# Variants of a minibinder against ribonuclease VapC

A phenylalanine, the second of an adjacent pair, stood out on a helix of the target, ribonuclease VapC from Thermoprotei. The surrounding site offered nonpolar side chains, charged groups and loop backbone.

Target sequence: MYRKWIYVDVNVLYYFFTAHPEYGEGSRELIKKYAGRLATSALTAWLLYVLTRNEGIVEATRDLTTLLPLDVEVLNKAKRLNKPRDFEDRIHLATMQIYGIDTILSNDGDFDEAGVQRIAPRRKGE

Starting binder, 66 residues: ETKEEKQKKLKKGEDLDNFEEIYEPNFAVIYKDEDGNYYLKAKDAPFVLKLTKESAEEYIKQLKKQ

Structure prediction before any mutation:
């Protein structure tokens, strides 16, 4: 049986790791549902370190996901994309395109206009 | 056991036996160690986050509003 990767955005991992009051439980549910199939960018691990100043988060991200490289090819592809508006988001999209990933776990609605399927974490109480 | 080995275990959520659990919502636990440091362990996360006292108290306050 082959497996197909599901891309996970920084915000879902951040909500999970920080047990976010509103989205932490929903993010945990997504992480568990797609365990073994998660991929993300090496940029994601760096951003999580910057946000938390915890080096253990890089190891945890490597344990939970396949970290895909951030290199010149990814950056050049992201530069050529028009959507989403944010360059960081275009790096995520470029990574997905290079590795043939069509689904992203993200709380960022800007991916809805980017030609990928988005699955958002549920909000607490939903 | 070296200081580095102990810190690595703590970052993975190991060796919490001597820590006081001060708040346990359904999806996380807040701990306090002997030295007054605060930690957050999200359920199923493979590590803990160190918190300031202020951040831990604000987090608990926000959860009690729910």

Every structure and binding outcome described here was computed rather than measured. Each trial ranked a variant against the template, the best design up to that point. Mutated residues belong to the binder, and target residues are identified as such.

## Trial 1: A45Y, L63M and Q66D

The mutations replaced loop residues Ala45 and Gln66, and Leu63 in helix 2. Their contacts were unknown because the starting binder could not be placed reliably. The variant came out behind in the prediction and was set aside. It also lacked a dependable pose, so contacts offered no explanation.

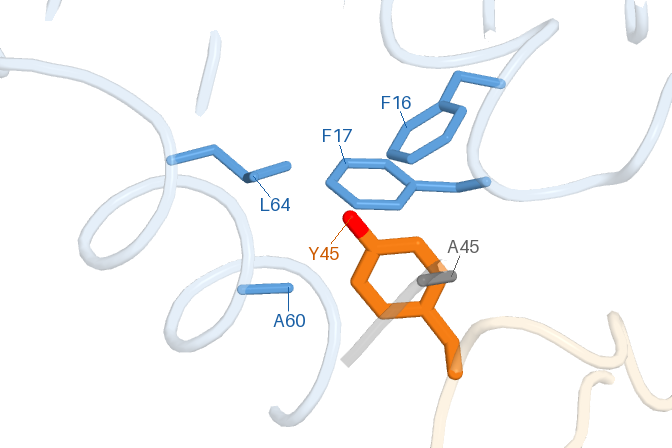
A45Y is shown with target Phe16, Phe17, Ala60 and Leu64, with the old side chain gray, the new one orange and target residues blue. Here and below, any dashes link polar atoms that lie close in one sampled model; the description keeps to bonds found in a majority of the models.

## Trial 2: K50V, S55E and L63Y

Loop residue Lys50 changed along with Ser55 and Leu63 in helix 2, again without known contacts. By the model, this variant was far more likely to bind, and it became the template. Tyr63 lay against target Pro21, hydrogen-bonded to the backbone of target Ala19, and bonded through its own backbone to target Lys124. Val50 and Glu55 made no consistent contact. Tyrosine's ring and hydroxyl offered a plausible explanation, although no variant isolated that mutation.

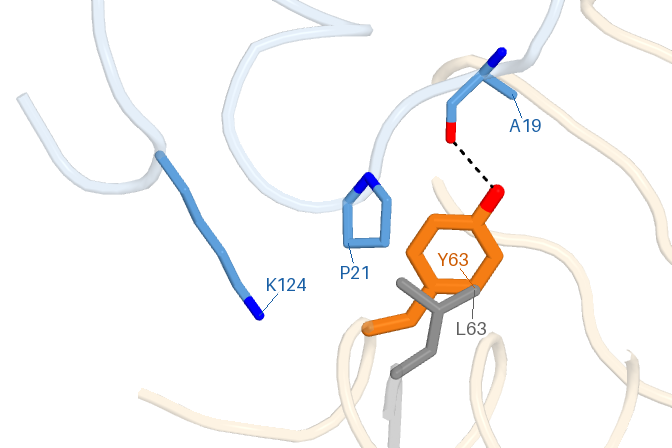
L63Y is shown with target Ala19, Pro21 and Lys124.

## Trial 3: F27E, K64E and K65S

Loop residue Phe27 had rested on target Ala19, Gly24 and Glu25. Near the binder's C terminus, Lys64 had grazed target Lys124, to which the Lys65 backbone hydrogen-bonded. The mutations were computed to be strongly unfavorable. Glu27 only brushed target Ala19 and Arg28, while positions 64 and 65 lost contact, suggesting that both regions had loosened.

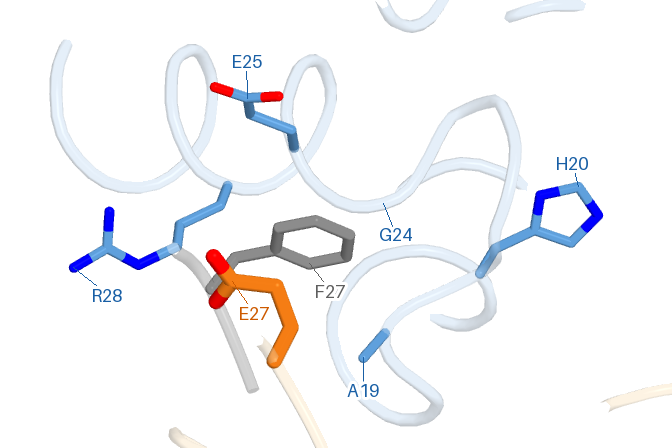
F27E is shown with target Ala19, Gly24, Glu25 and Arg28.

## Trial 4: F27L, D44A and K65Y

Phe27 and Lys65 changed again, now with loop residue Asp44, which had touched target Phe16 and formed a salt bridge with target Arg28. The prediction put this variant far behind. Leu27 met target Glu25 and Arg28, Ala44 retained only the Phe16 contact, and Tyr65 had no stable partner. Losing the ring and the charge pair probably contributed.

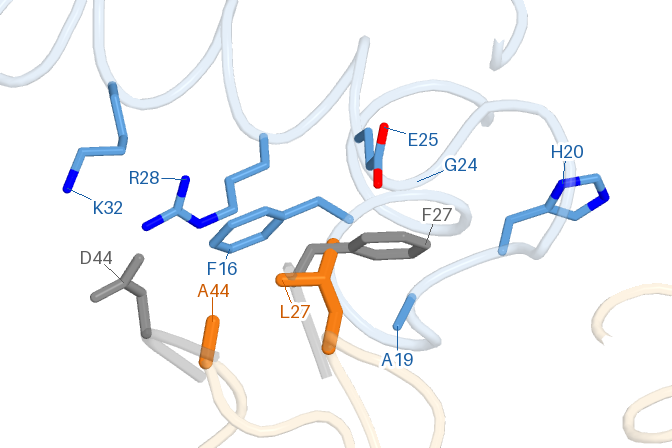
F27L and D44A are shown with target Phe16, Ala19, Glu25 and Arg28.

## Trial 5: K43I, L49D and Y63H

In the loop after strand 3, Lys43 had skimmed target Phe16 and Arg28, and Leu49 had pressed against target Thr18 and Asn54. Tyr63 had engaged target Ala19, Pro21 and Lys124. Binding became much less likely, by the model. Ile43 and Asp49 made only glancing contacts, and His63 kept just the packing against Pro21. Lost nonpolar contact and hydrogen bonds were plausible causes.

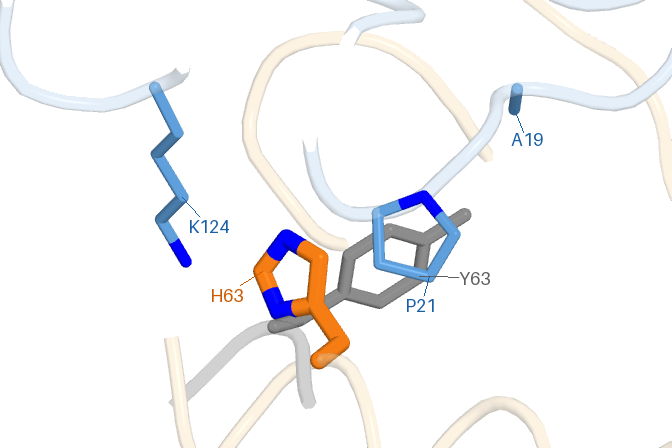
Y63H is shown with target Ala19, Pro21 and Lys124.

## Trial 6: K64Y

Tyrosine replaced Lys64, which had scarcely reached target Lys124 from helix 2. This single mutation was computed to be highly unfavorable. Tyr64 found no lasting contact, Tyr63 lost its bond to target Ala19, and binder Tyr59 switched its hydrogen bond from target Thr18 to Ala19. The effect may have been indirect, through the seating of the helix.

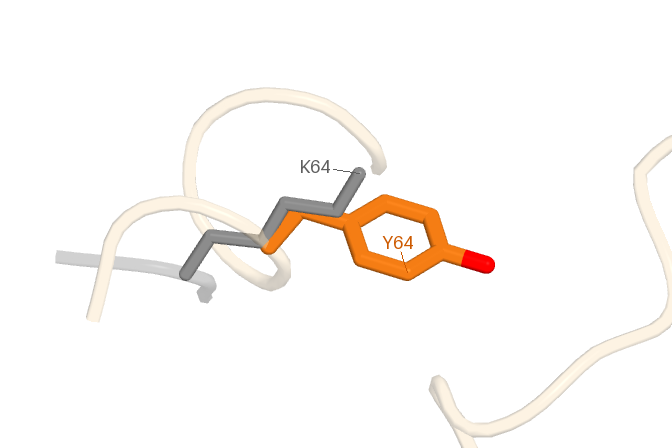
K64Y is shown with the old binder laid onto the new pose and no target residue near enough to draw.

## Trial 7: F27N, D44I and L49F

These mutations replaced the ring beside target Gly24, the acid paired with target Arg28, and the leucine against target Thr18 and Asn54. The variant fell far behind in the prediction. It had no reliable pose, leaving the responsible mutation unclear.

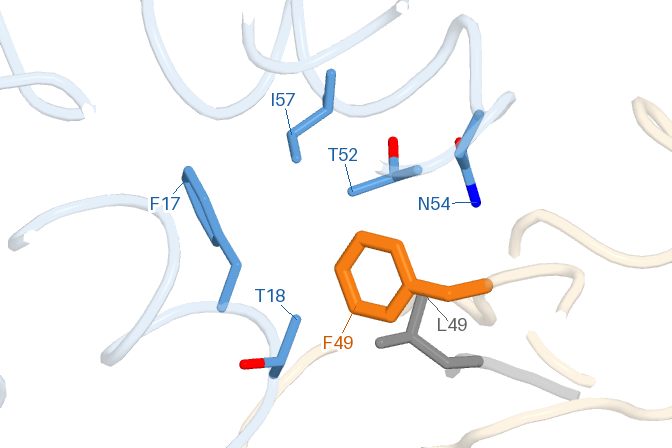
L49F is shown with target Phe17, Thr18, Thr52, Asn54 and Ile57.

## Trial 8: K43N

Asparagine replaced Lys43, which had lightly touched target Phe16 and Arg28. The model rated this variant less likely to bind. Asn43 settled against Arg28, but binder Ala42, Asp44 and Leu49 lost their packing against target Phe17, Phe16 and Asn54, respectively. Those losses apparently outweighed the gains, which included a salt bridge from binder Lys12 to target Glu59.

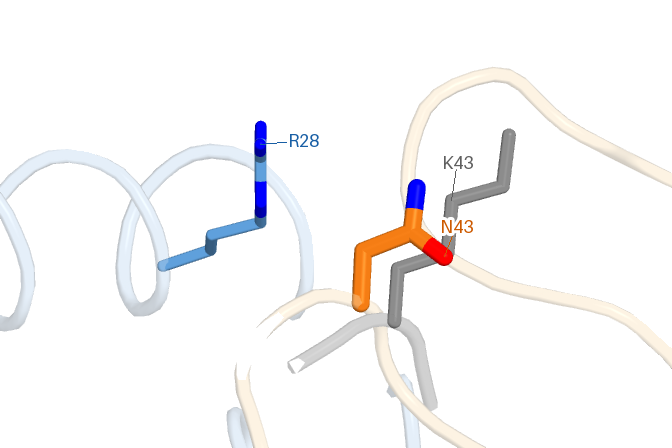
K43N is shown with target Arg28.

## Trial 9: F47T

Threonine replaced loop residue Phe47, which had covered target Phe17, Gly56, Ile57 and Ala60. The variant came out far behind in the prediction. Thr47 reached only Phe17 and Ala60. A short, polar side chain branching near the backbone probably covered this nonpolar patch poorly.

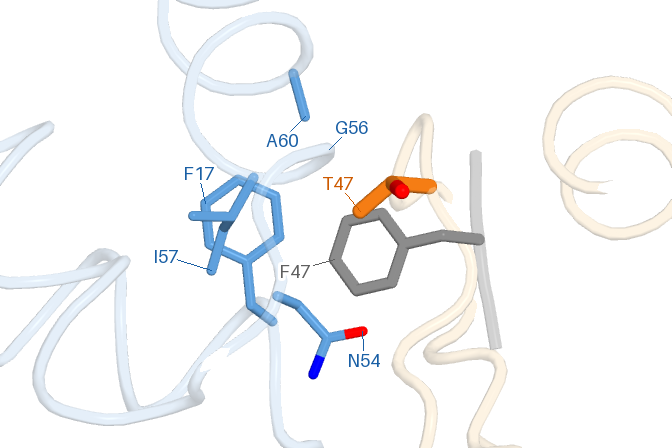
F47T is shown with target Phe17, Gly56, Ile57 and Ala60.

## Trial 10: Y23F, F27E and Q62F

Tyr23 in strand 1 had no regular target partner, while Phe27 lay against target Ala19, Gly24 and Glu25. Gln62 in helix 2 had touched target Pro21 and bonded through its backbone to target Lys124. Together, the mutations were computed to be very unfavorable. Phe23 stayed out of contact, and Phe62 kept only Pro21. Glu27 formed a salt bridge with target Arg28 but sat beside the negatively charged Glu25, which may have offset the benefit.

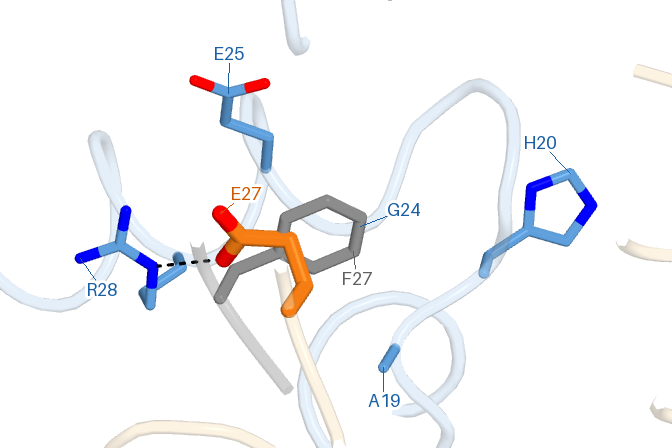
F27E is shown with target Ala19, Gly24, Glu25 and Arg28.

## Trial 11: F27I, A28V and K65E

Phe27 had leaned on target Ala19, which Ala28 in strand 2 just reached, and the Lys65 backbone had bonded to target Lys124. By the model, the variant was far less likely to bind. No trustworthy pose emerged, so crowding by the adjacent branched side chains remained a conjecture.

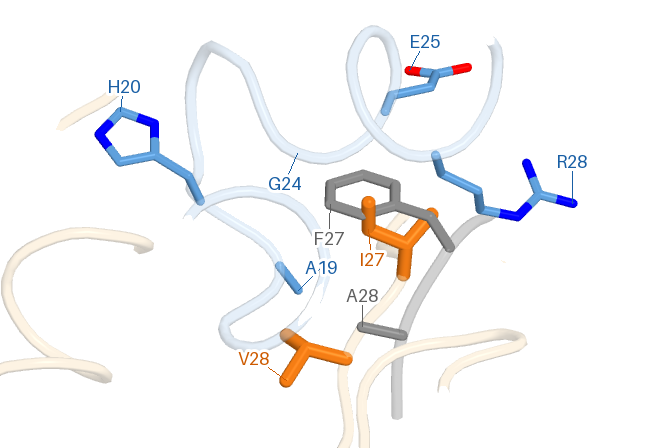
F27I and A28V are shown with target Ala19, His20, Gly24 and Glu25.

## Trial 12: A28G, F47I and L49K

Ala28 had bordered target Ala19, Phe47 had covered the patch around target Phe17, and Leu49 had met target Thr18 and Asn54. The prediction left this variant far behind, without a reliable placement. Less nonpolar coverage or a more flexible strand could have contributed.

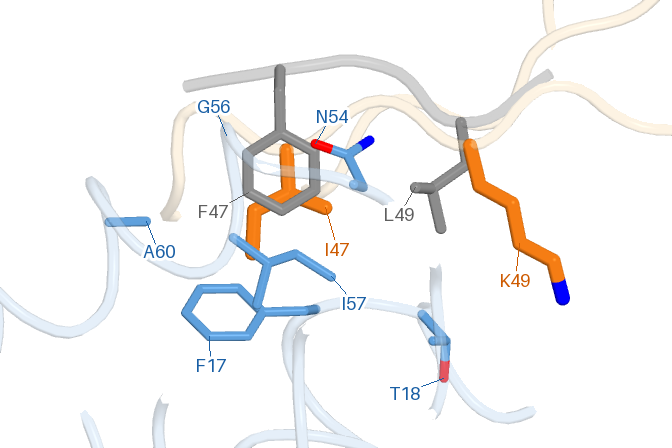
F47I and L49K are shown with target Phe17, Thr18, Asn54 and Ile57, with the variant laid onto the template's pose.

## Trial 13: D44E, Y63I and K65F

Asp44 had paired with target Arg28, Tyr63 had bonded to target Ala19 and Lys124, and Lys65 had also bonded to Lys124. This combination was computed to be strongly unfavorable. Glu44 preserved the salt bridge, but Ile63 merely touched target Pro21 and Phe65 lost contact. The missing hydrogen bonds seemed the likelier cause.

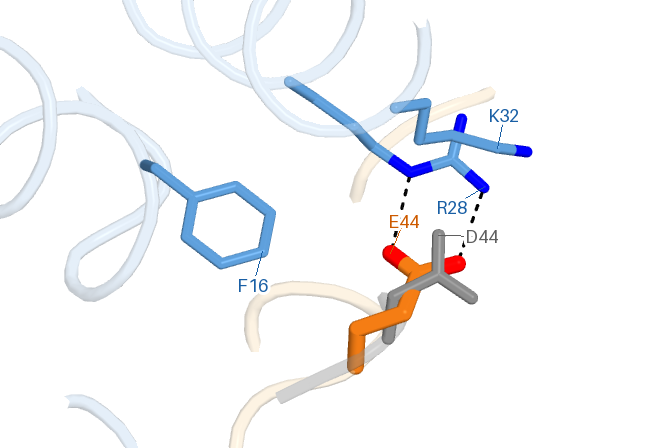
D44E is shown with target Phe16, Arg28 and Lys32.

## Trial 14: A28L, L40I and F47I

Leu40 in strand 3 had rested against target Thr18 and Ala19. It changed along with Ala28, also near target Ala19, and Phe47, on the patch around target Phe17. The model made binding much less likely and gave no dependable pose. Isoleucine branches near the backbone like threonine, so position 47 may have contributed, though its effect was not isolated.

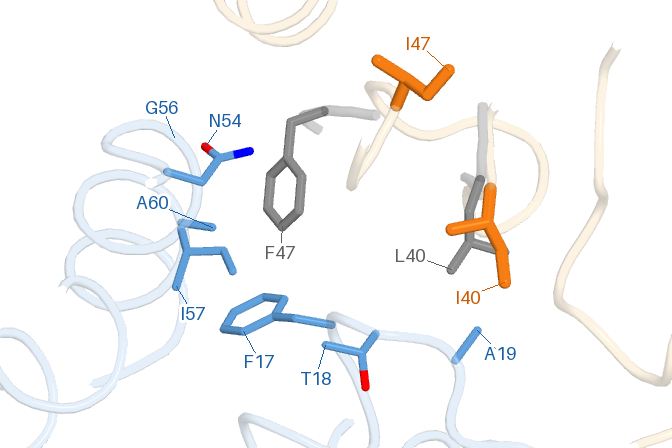
F47I and L40I are shown with target Phe17, Thr18, Ala19 and Ile57, with the variant laid onto the template's pose.

## Trial 15: F27N, A42P and Y59F

Phe27 had covered target Gly24 and its neighbors, and Ala42 in strand 3 had touched target Phe17. Tyr59 in helix 2 had met target Pro21 and hydrogen-bonded to the backbone of target Thr18. The variant trailed far behind in the prediction. Pro42 and Phe59 kept their packing, but the hydrogen bond disappeared with the hydroxyl, and Asn27 made only faint contacts. Either loss could have mattered.

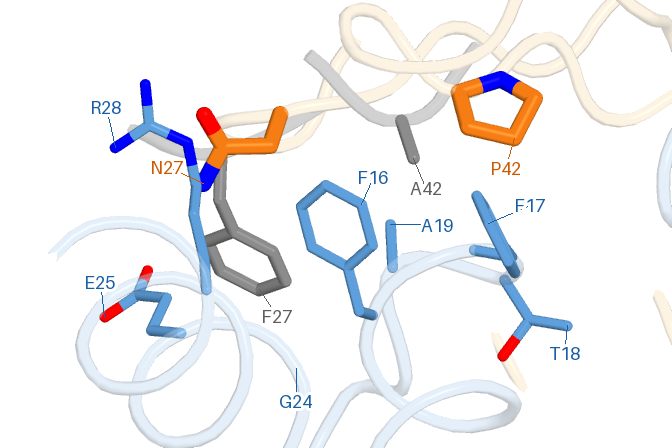
F27N and A42P are shown with target Phe17, Ala19, Glu25 and Arg28.

## Trial 16: F47M

In the template, still that of trial 2, methionine replaced the ring lying on target Phe17, Gly56, Ile57 and Ala60. The variant came out ahead in the prediction and became the template. Met47 kept all these partners except Gly56. Binder Lys43 gained packing and a backbone hydrogen bond with target Arg28, while binder Ala45 took over from Asp44 against target Phe16. Long, flexible and nonpolar, methionine may have covered the patch better than threonine while letting the loop settle.

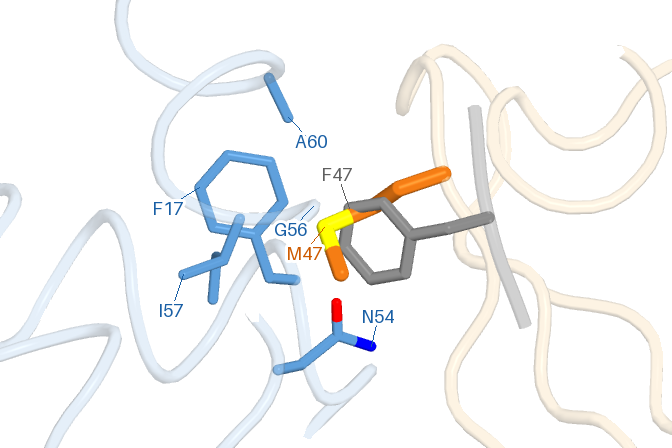
F47M is shown with target Phe17, Gly56, Ile57 and Ala60.

## Trial 17: A45I

Isoleucine replaced loop residue Ala45, which had nestled against target Phe16 and Phe17. The mutation was computed to be highly unfavorable, and the binder could no longer be placed reliably. There was probably little room beside the rings, a reading compatible with trial 1, where tyrosine entered alongside other mutations.

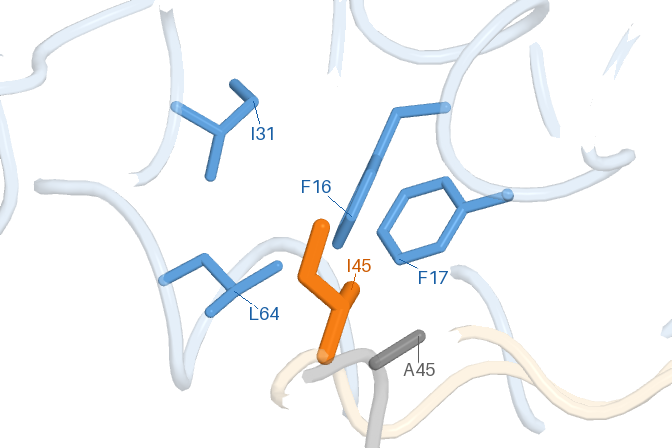
A45I is shown with target Phe16, Phe17, Ile31 and Leu64, with the variant laid onto the template's pose.

## The highest-ranked design

The trial 16 variant, carrying F47M, K50V, S55E and L63Y, ranked best and was predicted to be far more likely to bind than the start.

Final sequence: ETKEEKQKKLKKGEDLDNFEEIYEPNFAVIYKDEDGNYYLKAKDAPMVLVLTKEEAEEYIKQYKKQ

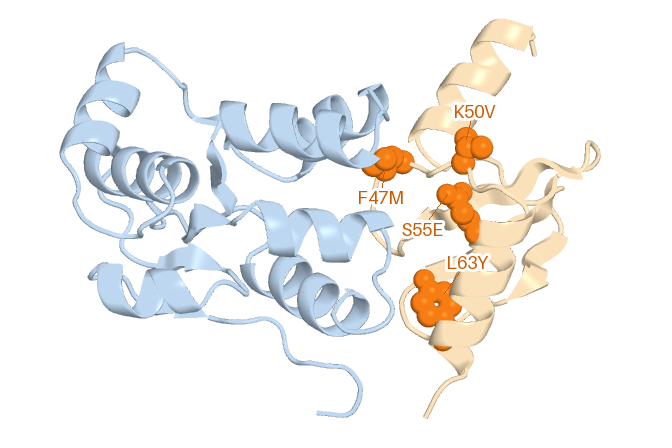
The whole final complex is shown with the target pale blue, the binder pale orange and side chains that differ from the start as orange spheres.

## What this target wants from a binder

The predictions favored a closely fitting loop around target Phe17. It had a small alanine at binder position 45 and a long nonpolar side chain at 47, with methionine ahead of phenylalanine. Binder Pro46 met target Ala60 and Leu64, and the Val48 backbone bonded to target Asn54. Lysine was preferred to asparagine at 43 and to tyrosine at 64, despite its light contacts when tested.

Other preferences rested on combined mutations and were less certain. The model favored tyrosines at 59 and 63, which lay against target Pro21 and bonded to the backbone of target Thr18 and Ala19, while nearby binder backbone held target Lys124. It also favored phenylalanine at 27, leucines at 40 and 49, and an acid at 44 facing target Arg28.

The predictions argued against bulk at 45, branching near the backbone at 47, charges at 27 or 49, and loss of either interface tyrosine's hydroxyl.